# Fitting a helical minibinder to a DUF11 domain

How do two helices grip a surface made mostly of strands and loops? This site, on a DUF11 domain-containing protein from Burkholderiaceae, mixes greasy side chains and prolines with charged groups and exposed backbone. A binder has to cover the nonpolar patches without leaving the polar atoms cut off from both water and partners.

Target sequence: MKSRFLIAALMLCAAFPAFAQSEPNKAEARAATKGAVVINLEQKKVVKDANGAERLVDASSVKPGDVIEYRATYKNTSAQPVKQLVADLPIPEGLEYQSKTARPAGANVIAATKTGEHGPEPLMRTLADGKRQAVPYNEYRDMSWKIGQLNSGASVVVSARAKVEAVVPKSPASSAAAVPGTRASPVVVH

Starting binder, 63 residues: MLSEKEEKLLKIMRRLFFNWMQEYIQVRVIPGGLSPEEREKVEEFLAQMERFYERLYRLLRRQ

Predicted complex (target, then binder):
């Protein structure tokens, strides 16, 4: 709250410093970098056949239990390199990150929760008794990559997988059990 | 067990979340394309959409 106010005050004070008024090239430089990186996000379903081989198929419909691969392609369409690029894939509640599926892999990949845990996977949490515990993968909320420089015309791809959690009502089969007749529930409450 | 209407709603919400992911990623990559005021408004809108999705998902889970 107070820091946001200080940032706004600094931006206001810096909006018209004498040196900024004498350098019209700043507006042109900002315009030159506007829209420099084009991002395309894709999702595919991961399916296994009877032999255990994986295939990526179109994810036109996403169902509970599906494993989805999210792929973001970053392309620098400008004539200038883009520096200090950070790629993100946010993960909503209801998706479970699939461990070690972040690509590219390595120390540049940072997972995060909304409760403050962050760092390379697997994320760890310290309990009140001092014991360390792995953070459940359905609590992961962001994967980020420190890409660094992306040269003119170059592309980079980041990807990760998440499983769509099944939604199980608290009161098991209460609505399905109340429906008499021929329809057996096609979805079994576990 | 979810009803047909609840399953349809969940599918719609997941589609909306995919579109949200696209916009979220775009806003974070090119911060110089928006003024600070515009960026704050866009980020707040995206945060509100995320909270709405989470609230609806949790509601469906409670049934």
């Amino acid at each position: 709250m107070k820091s946001r106010f200080l940032i706004a005050a600094l931006m206001l004070c810096a909006a018209f410093p004498a040196f900024a008024q004498s350098e019209p090239n700043k507006a042109e430089a900002r315009a030159a970098t506007k829209g420099a990186v084009v991002i395309n996000l894709e999702q595919k379903k991961v399916v296994k056949d009877a032999n255990g081989a994986e295939r990526l198929v179109d994810a036109s419909s996403v169902k509970p239990g599906d494993v989805i691969e999210y792929r973001a392609t970053y392309k620098n369409t400008s004539a200038q390199p883009v520096k200090q690029l950070v790629a993100d894939l946010p993960i909503p509640e209801g998706l479970e990150y699939q461990s070690k599926t972040a690509r590219p892999a390595g120390a540049n990949v940072i997972a995060a929760t909304k409760t403050g845990e962050h760092g390379p996977e697997p994320l760890m949490r310290t309990l009140a008794d001092g014991k360390r515990q792995a953070v459940p993968y359905n609590e992961y909320r962001d994967m980020s990559w420190k890409i660094g420089q992306l040269n003119s015309g170059a592309s980079v791809v980041v990807s990760a997988r998440a499983k769509v959690e099944a939604v199980v009502p608290k009161s098991p089969a209460s609505s399905a059990a109340a429906v008499p007749g021929t329809r057996a529930s096609p979805v079994v409450v576990h | 067990m979810l009803s047909e209407k609840e399953e349809k709603l969940l599918k719609i919400m997941r589609r909306l979340f995919f579109n949200w992911m696209q916009e979220y990623i775009q806003v974070r990559v090119i911060p110089g394309g928006l003024s600070p005021e515009e960026r704050e408004k866009v980020e707040e809108f995206l945060a509100q959409m995320e909270r709405f999705y989470e609230r609806l998902y949790r509601l469906l889970r409670r049934q």

At the start, the binder's first helix lies across target Ile39, Leu41, Tyr70 and Pro90, while its second runs past target Pro92, Glu93 and Val167. Each round makes one swap in the parent, meaning the best design so far. Every structure and outcome here comes from a computer model of the complex, and none has been measured in a lab.

Round 1. What does G32A do to a binder loop where Gly32 has no lasting contact with the target? Prediction: a large loss of binding. The variant cannot be placed on the target with confidence. Glycine allows backbone angles that alanine resists, so the added methyl group may strain the turn between the helices.

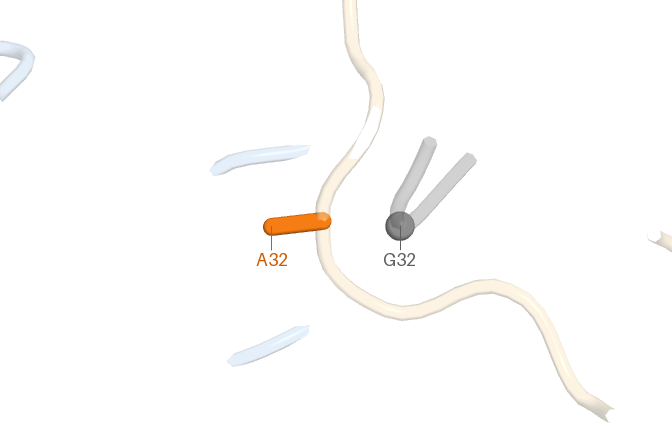
The G32A variant is laid onto the parent's pose, with the old residue in gray and the new in orange; target residues, blue in these close-ups, are too distant to appear here. Here and below, any dashes link polar atoms that lie close in one sampled model; the text goes by what most predictions agree on, which may be fewer bonds.

Round 2. Binder Glu50, on the second helix, forms a salt bridge with target Lys114. How does E50T fare? Prediction: the swap is expected to reduce affinity. No reliable binding arrangement emerges. Threonine gives up the negative charge, and its branched side chain suits helices poorly, so either effect could contribute.

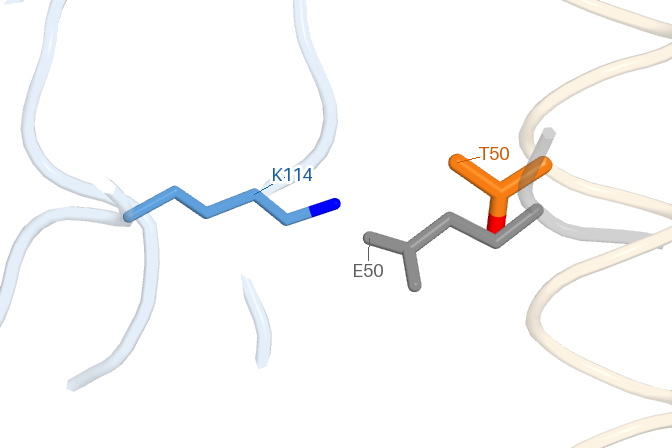
E50T is overlaid on the parent's pose beside target Lys114.

Round 3. Near the end of the second helix, binder Leu60 only grazes target Val167. What comes of L60Y? Prediction: tyrosine is predicted to impair binding. The model is unsure where this variant sits. A broad ring with a polar tip may fit this spot less well than a compact aliphatic side chain.

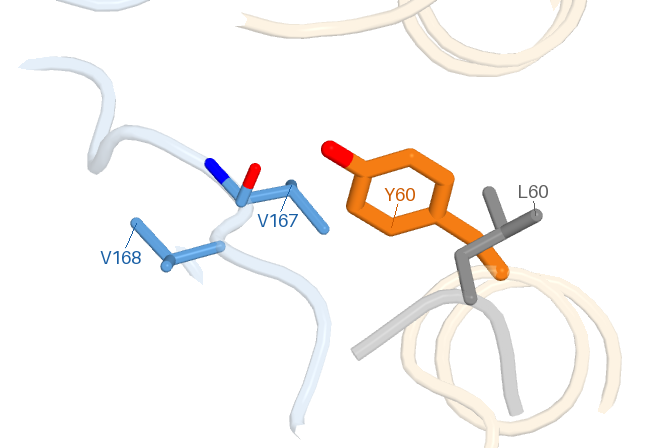
L60Y appears on the parent's pose with target Val167 and Val168.

Round 4. What if E50A replaces binder Glu50, the partner of target Lys114, with alanine? Prediction: a large loss of affinity, with no dependable placement on the target. Alanine is comfortable in helices, so poor helix formation is unlikely to explain both swaps here. The missing carboxylate is the more plausible common cause.

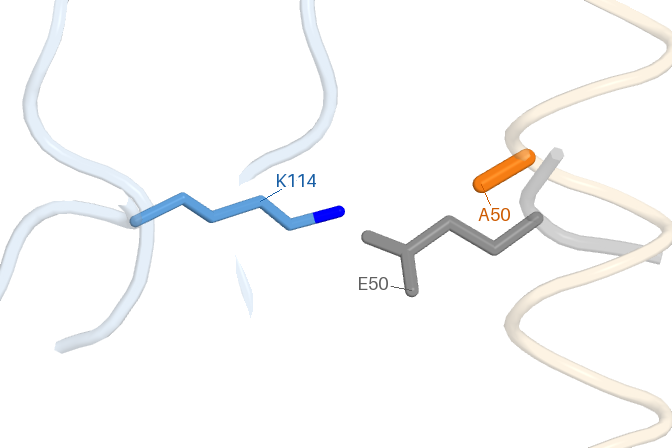
E50A is laid onto the parent's pose next to target Lys114.

Round 5. Binder Arg28, late in the first helix, rests against target Asp88 and forms a salt bridge with it. What is the effect of R28H? Prediction: the swap is expected to enhance affinity greatly, and this design becomes the parent. His28 only brushes target Val86 and Asp88, but the binder repositions. Binder Val29 gains a backbone-to-backbone hydrogen bond with target Val86, binder Arg14 hydrogen-bonds to target Gln43, and binder Leu2 meets target Pro64. In exchange, binder Gln22 loses its hydrogen bonds to the backbone of target Ile39 and Leu41, and binder Phe18 leaves target Tyr70. The shorter side chain may let the end of the helix settle against the target strand.

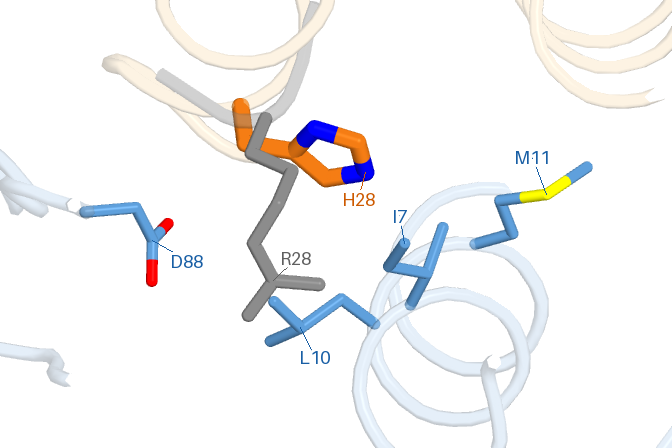
R28H is shown with target Asp88, Ile7, Leu10 and Met11.

Round 6. In the new parent, binder Glu50 has no consistent target partner. How does E50T play out in this setting? Prediction: it is predicted to diminish binding sharply. Again the model finds no trustworthy arrangement. A broken salt bridge cannot be the whole story, so the glutamate may also support the binder's own structure or charge balance.

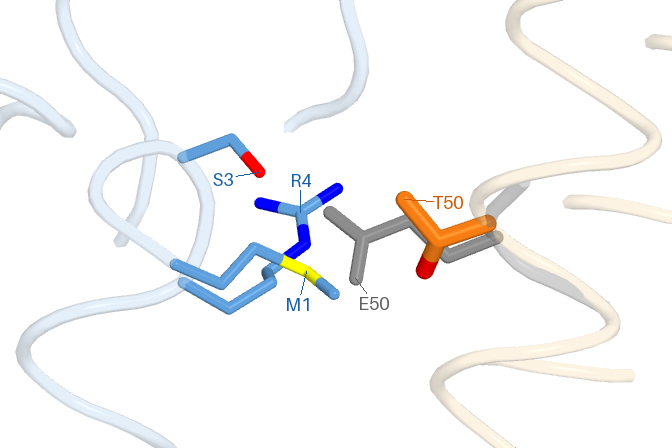
E50T is overlaid on the new parent's pose, with target Met1, Ser3 and Arg4.

Round 7. Binder Tyr57, on the second helix, lies against target Glu93 and Gly94 and hydrogen-bonds to target Glu165. What happens with Y57R? Prediction: a large loss of binding. The variant's position is uncertain, even though arginine could in principle pair with the nearby glutamates. This stretch of target loop probably favors a flat aromatic face over a flexible, charged chain.

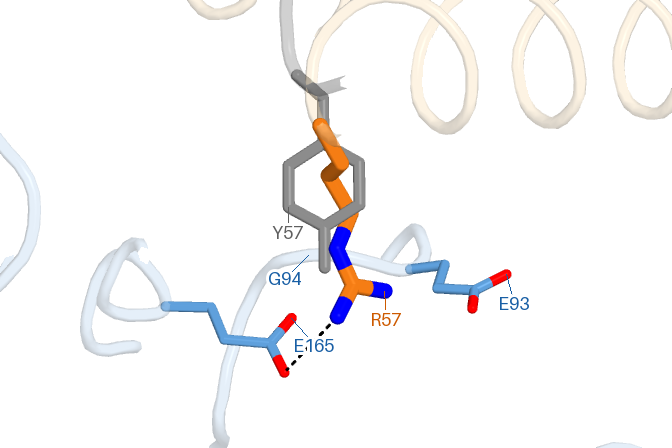
Y57R is shown near target Glu93, Gly94 and Glu165.

Round 8. Binder Pro36 begins the second helix and makes no regular target contact. Does P36M change anything? Prediction: methionine is expected to reduce affinity. Met36 also stays off the target, yet the binder moves. Binder Pro31, Tyr57 and Arg58 pick up target Val82, Val167 and Glu93 respectively, while binder Leu2, Arg14 and Val29 let go of target Pro64, Gln43 and Leu85. Proline's rigidity may help set the angle between the helices.

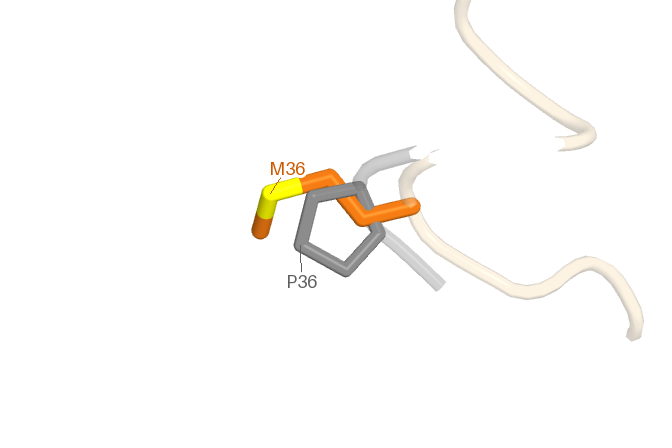
P36M is shown with the parent laid onto the new pose and no target residue close enough to draw.

Round 9. Binder Glu43 sits in the second helix without a stable target contact. What follows from E43V? Prediction: the swap is predicted to impair binding severely. No convincing complex results, and direct contacts do not explain why. Lost charge and valine's weak helix preference are both candidates.

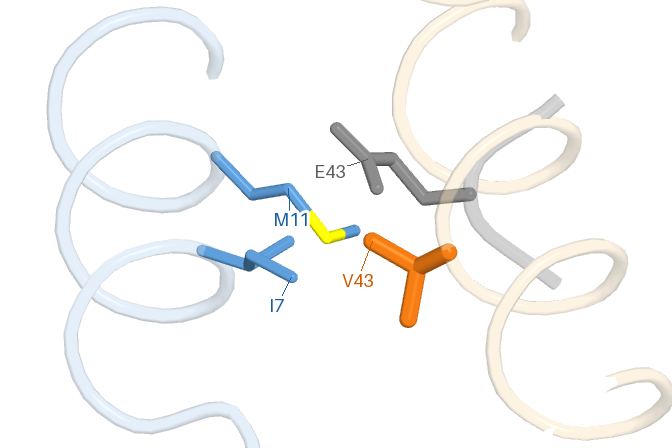
E43V is placed on the parent's pose near target Ile7 and Met11.

Round 10. Binder Leu60 now sits against target Val167. Where does L60R lead? Prediction: affinity is expected to be much reduced. The model cannot settle on a placement. Together with the tyrosine result, this suggests that a moderately sized, nonpolar side chain is the better neighbor for that valine.

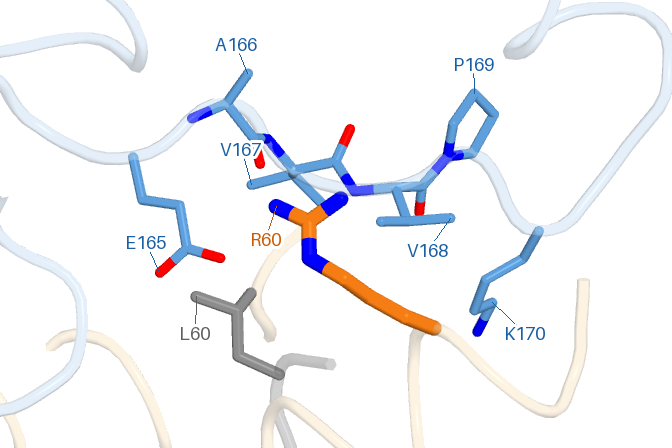
L60R is laid onto the parent's pose alongside target residues Glu165 through Lys170.

Round 11. In the binder's opening loop, Leu2 leans on target Pro64. How does L2Q compare? Prediction: a loss of binding. Gln2 holds no lasting contact. As the binder shifts, its Leu10 reaches target Val167 and its Arg58 pairs with target Glu93, while its Pro31 leaves target Val86. A polar amide is probably a poor substitute for leucine against a proline ring.

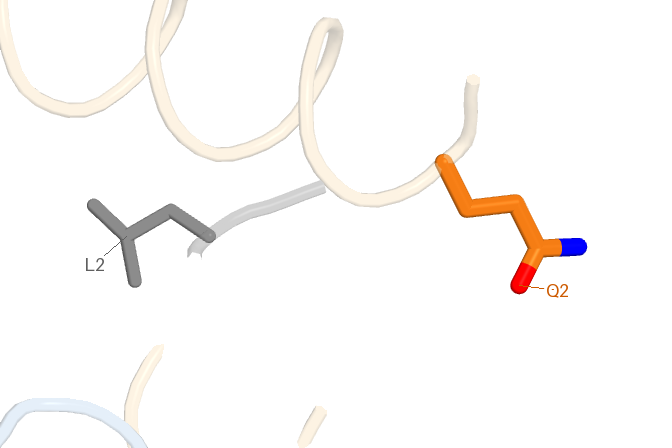
L2Q is shown with the parent overlaid on the new pose and no target residue within drawing range.

Round 12. What does Y57W make of binder Tyr57's packing against target Glu93 and Gly94 and its hydrogen bond to target Glu165? Prediction: binding is essentially unchanged, and the parent stays. After some repositioning, Trp57 lies against all three residues without that hydrogen bond. Set beside the arginine result, this suggests that the aromatic surface matters more than the hydroxyl.

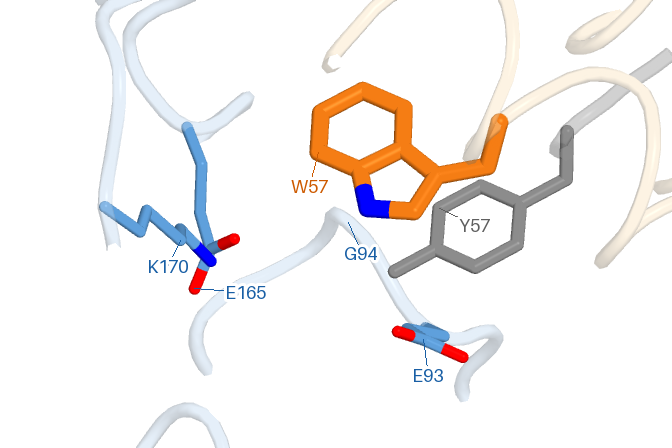
Y57W appears with target Glu93, Gly94, Glu165 and Lys170.

Round 13. Binder Tyr53, on the second helix, covers target Pro92 and hydrogen-bonds to the backbone of target Glu93. What is the result of Y53M? Prediction: affinity stays about level, so tyrosine is kept. Met53 only skims Pro92. In the adjusted complex, binder Met21 reaches that proline, binder Val29 meets target Val37, and binder Arg58 pairs with target Glu93, although binder Pro31 loses target Val86. The new contacts may offset what the tyrosine supplied.

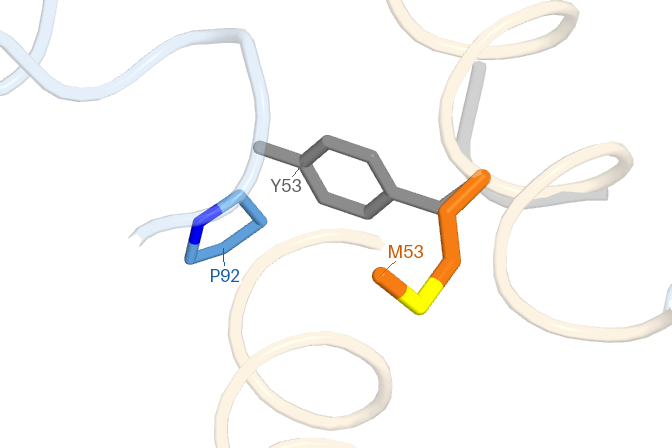
Y53M is shown beside target Pro92, with the parent laid onto the new pose.

Round 14. How does binder Glu43, with no regular target partner, respond to the similarly shaped glutamine of E43Q? Prediction: the swap is predicted to diminish binding greatly. No reliable placement is found. Glutamine suits helices and keeps glutamate's length, which points toward the negative charge as the important feature.

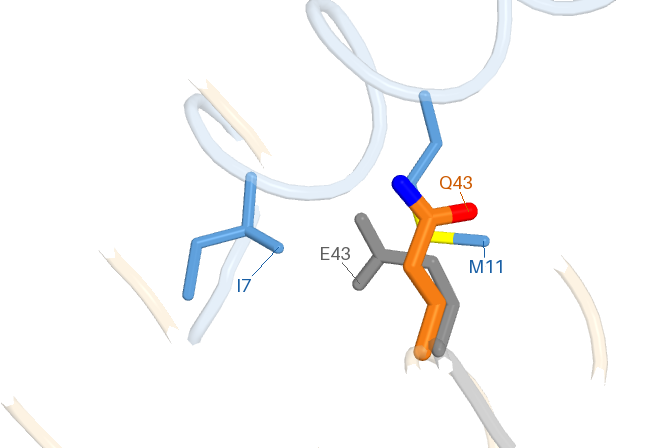
E43Q is overlaid on the parent's pose with target Ile7 and Met11.

Round 15. At the end of the second helix, binder Arg61 makes only glancing contact with target Val168. What does R61Y do? Prediction: it is predicted to boost binding, and the variant becomes the parent, with R28H retained. Tyr61 lies along target Glu165, Ala166 and Val167 and hydrogen-bonds to the backbone of Glu165. Elsewhere, binder Leu10 gains target Lys63, and binder Glu54 no longer sits close to the like-charged target Glu93. The ring probably offers this target loop a firmer surface than arginine does, while also satisfying a backbone polar group.

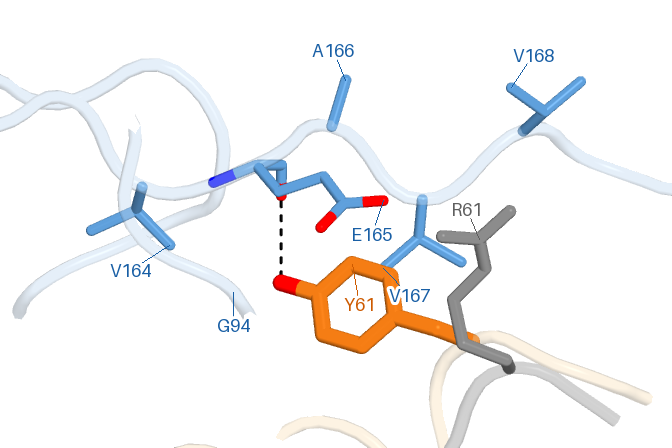
R61Y is shown with target Gly94 and the stretch from Val164 to Val168.

Round 16. Binder Glu43 still has no persistent target contact. What about E43N? Prediction: a large loss of affinity. Asn43 finds no partner either, and the binder shifts. Its Ile25 gains target Pro90, but its Leu2 loses target Pro64 and Val167, its Leu10 also loses Pro64, and its Glu54 again approaches target Glu93. All three replacements at position 43 remove a negative charge, which may stabilize the binder or act over a longer range.

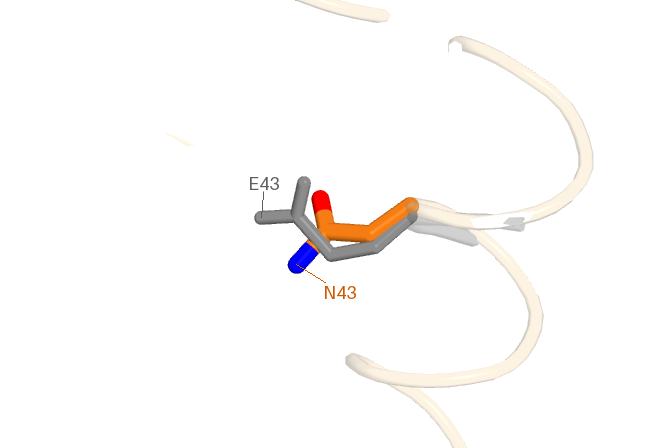
E43N is shown with the parent laid onto the new pose and no target residue near enough to include.

Round 17. Binder Leu2 now touches both target Pro64 and Val167. How does L2M turn out? Prediction: methionine is predicted to impair binding. Met2 keeps both contacts, but the binder moves. Its Val29 loses the backbone hydrogen bond with target Val86, its Ile30 leaves target Val82, and its Ile25 trades target Asp88 for Tyr74. Since glutamine and methionine are both unbranched, leucine's shape may matter as well as its greasiness.

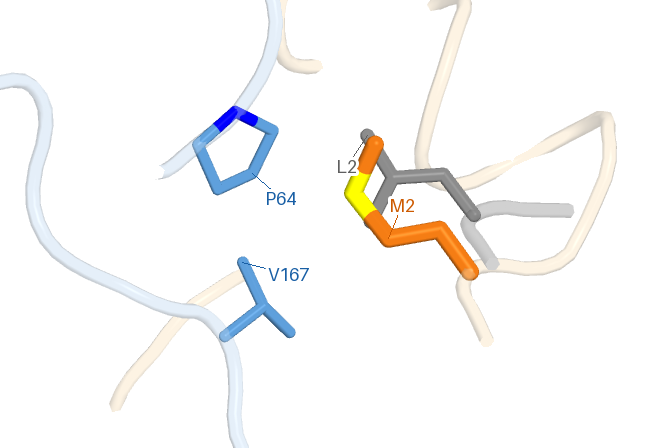
L2M appears with target Pro64 and Val167.

Round 18. Binder Tyr53 rests on target Pro92 and hydrogen-bonds to the backbone of target Glu93. What happens when Y53F removes its hydroxyl? Prediction: the swap is expected to reduce affinity substantially. Phe53 keeps no stable target contact. In the shifted complex, binder Met21 reaches Pro92 and binder Gln22 regains the backbone of target Ile39 and Leu41, but binder Leu10 loses target Lys63 and Val164, and binder Arg14 loses its bond to target Gln43. Methionine also lacks the hydroxyl and is tolerated in the earlier parent, so perhaps a rigid ring needs that anchor while a flexible chain can adapt.

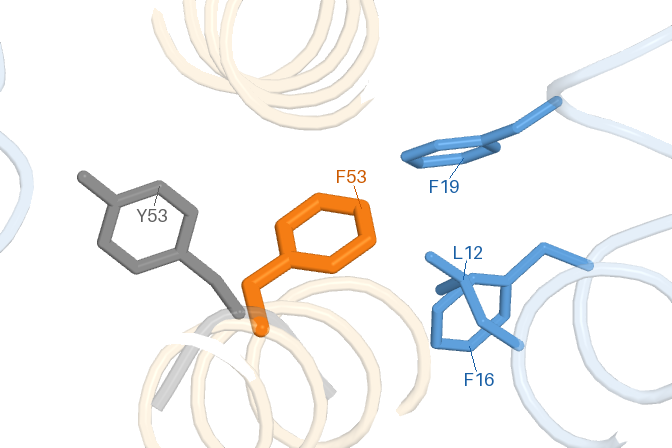
Y53F is shown with the parent laid onto the new pose, near target Leu12, Phe16 and Phe19.

The best design overall carries R28H/R61Y, a large predicted gain over the start, and its interface is modelled with confidence.

Final binder: MLSEKEEKLLKIMRRLFFNWMQEYIQVHVIPGGLSPEEREKVEEFLAQMERFYERLYRLLYRQ

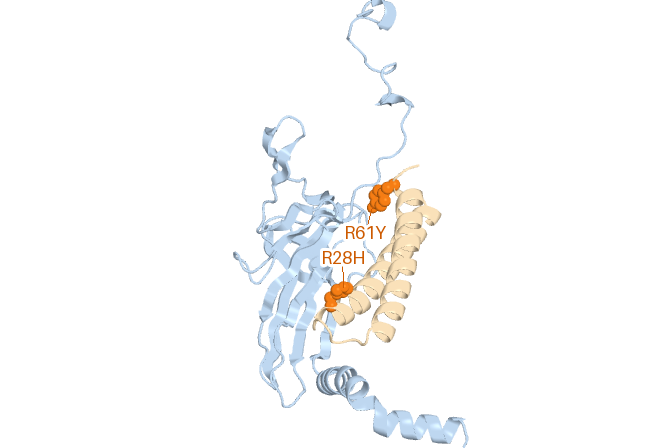
The final complex has the target in pale blue and the binder in pale orange, with the R28H/R61Y side chains as orange spheres.

What does this target want from a binder? The predictions favor a largely nonpolar first-helix face. Binder Phe17, Phe18, Trp20, Met21, Tyr24, Ile25 and Val29 cover the patch around target Ile39, Leu41, Tyr70 and Pro90, though no swap tests them directly. Hydrogen bonds flank that patch, from binder Arg14 to target Gln43 and Tyr70, and between the backbones of binder Val29 and target Val86. At binder position 28, histidine is favored over arginine despite the lost salt bridge.

Along the second helix, the predictions favor tyrosines at 53, 57 and 61, which combine packing with hydrogen bonds to the target loops around Glu93 and Glu165. Methionine at 53 and tryptophan at 57 are tolerated. Leucine is the preferred residue of those tried at binder positions 2 and 60, beside target Val167.

The predictions argue against arginine at binder positions 57 and 60, tyrosine at 60, and phenylalanine at 53. They favor keeping binder Glu50, which joins Glu54 in pairing with target Lys114 in the final model. They also favor keeping binder Gly32, Pro36 and Glu43: a residue with no lasting target contact can still matter to predicted binding.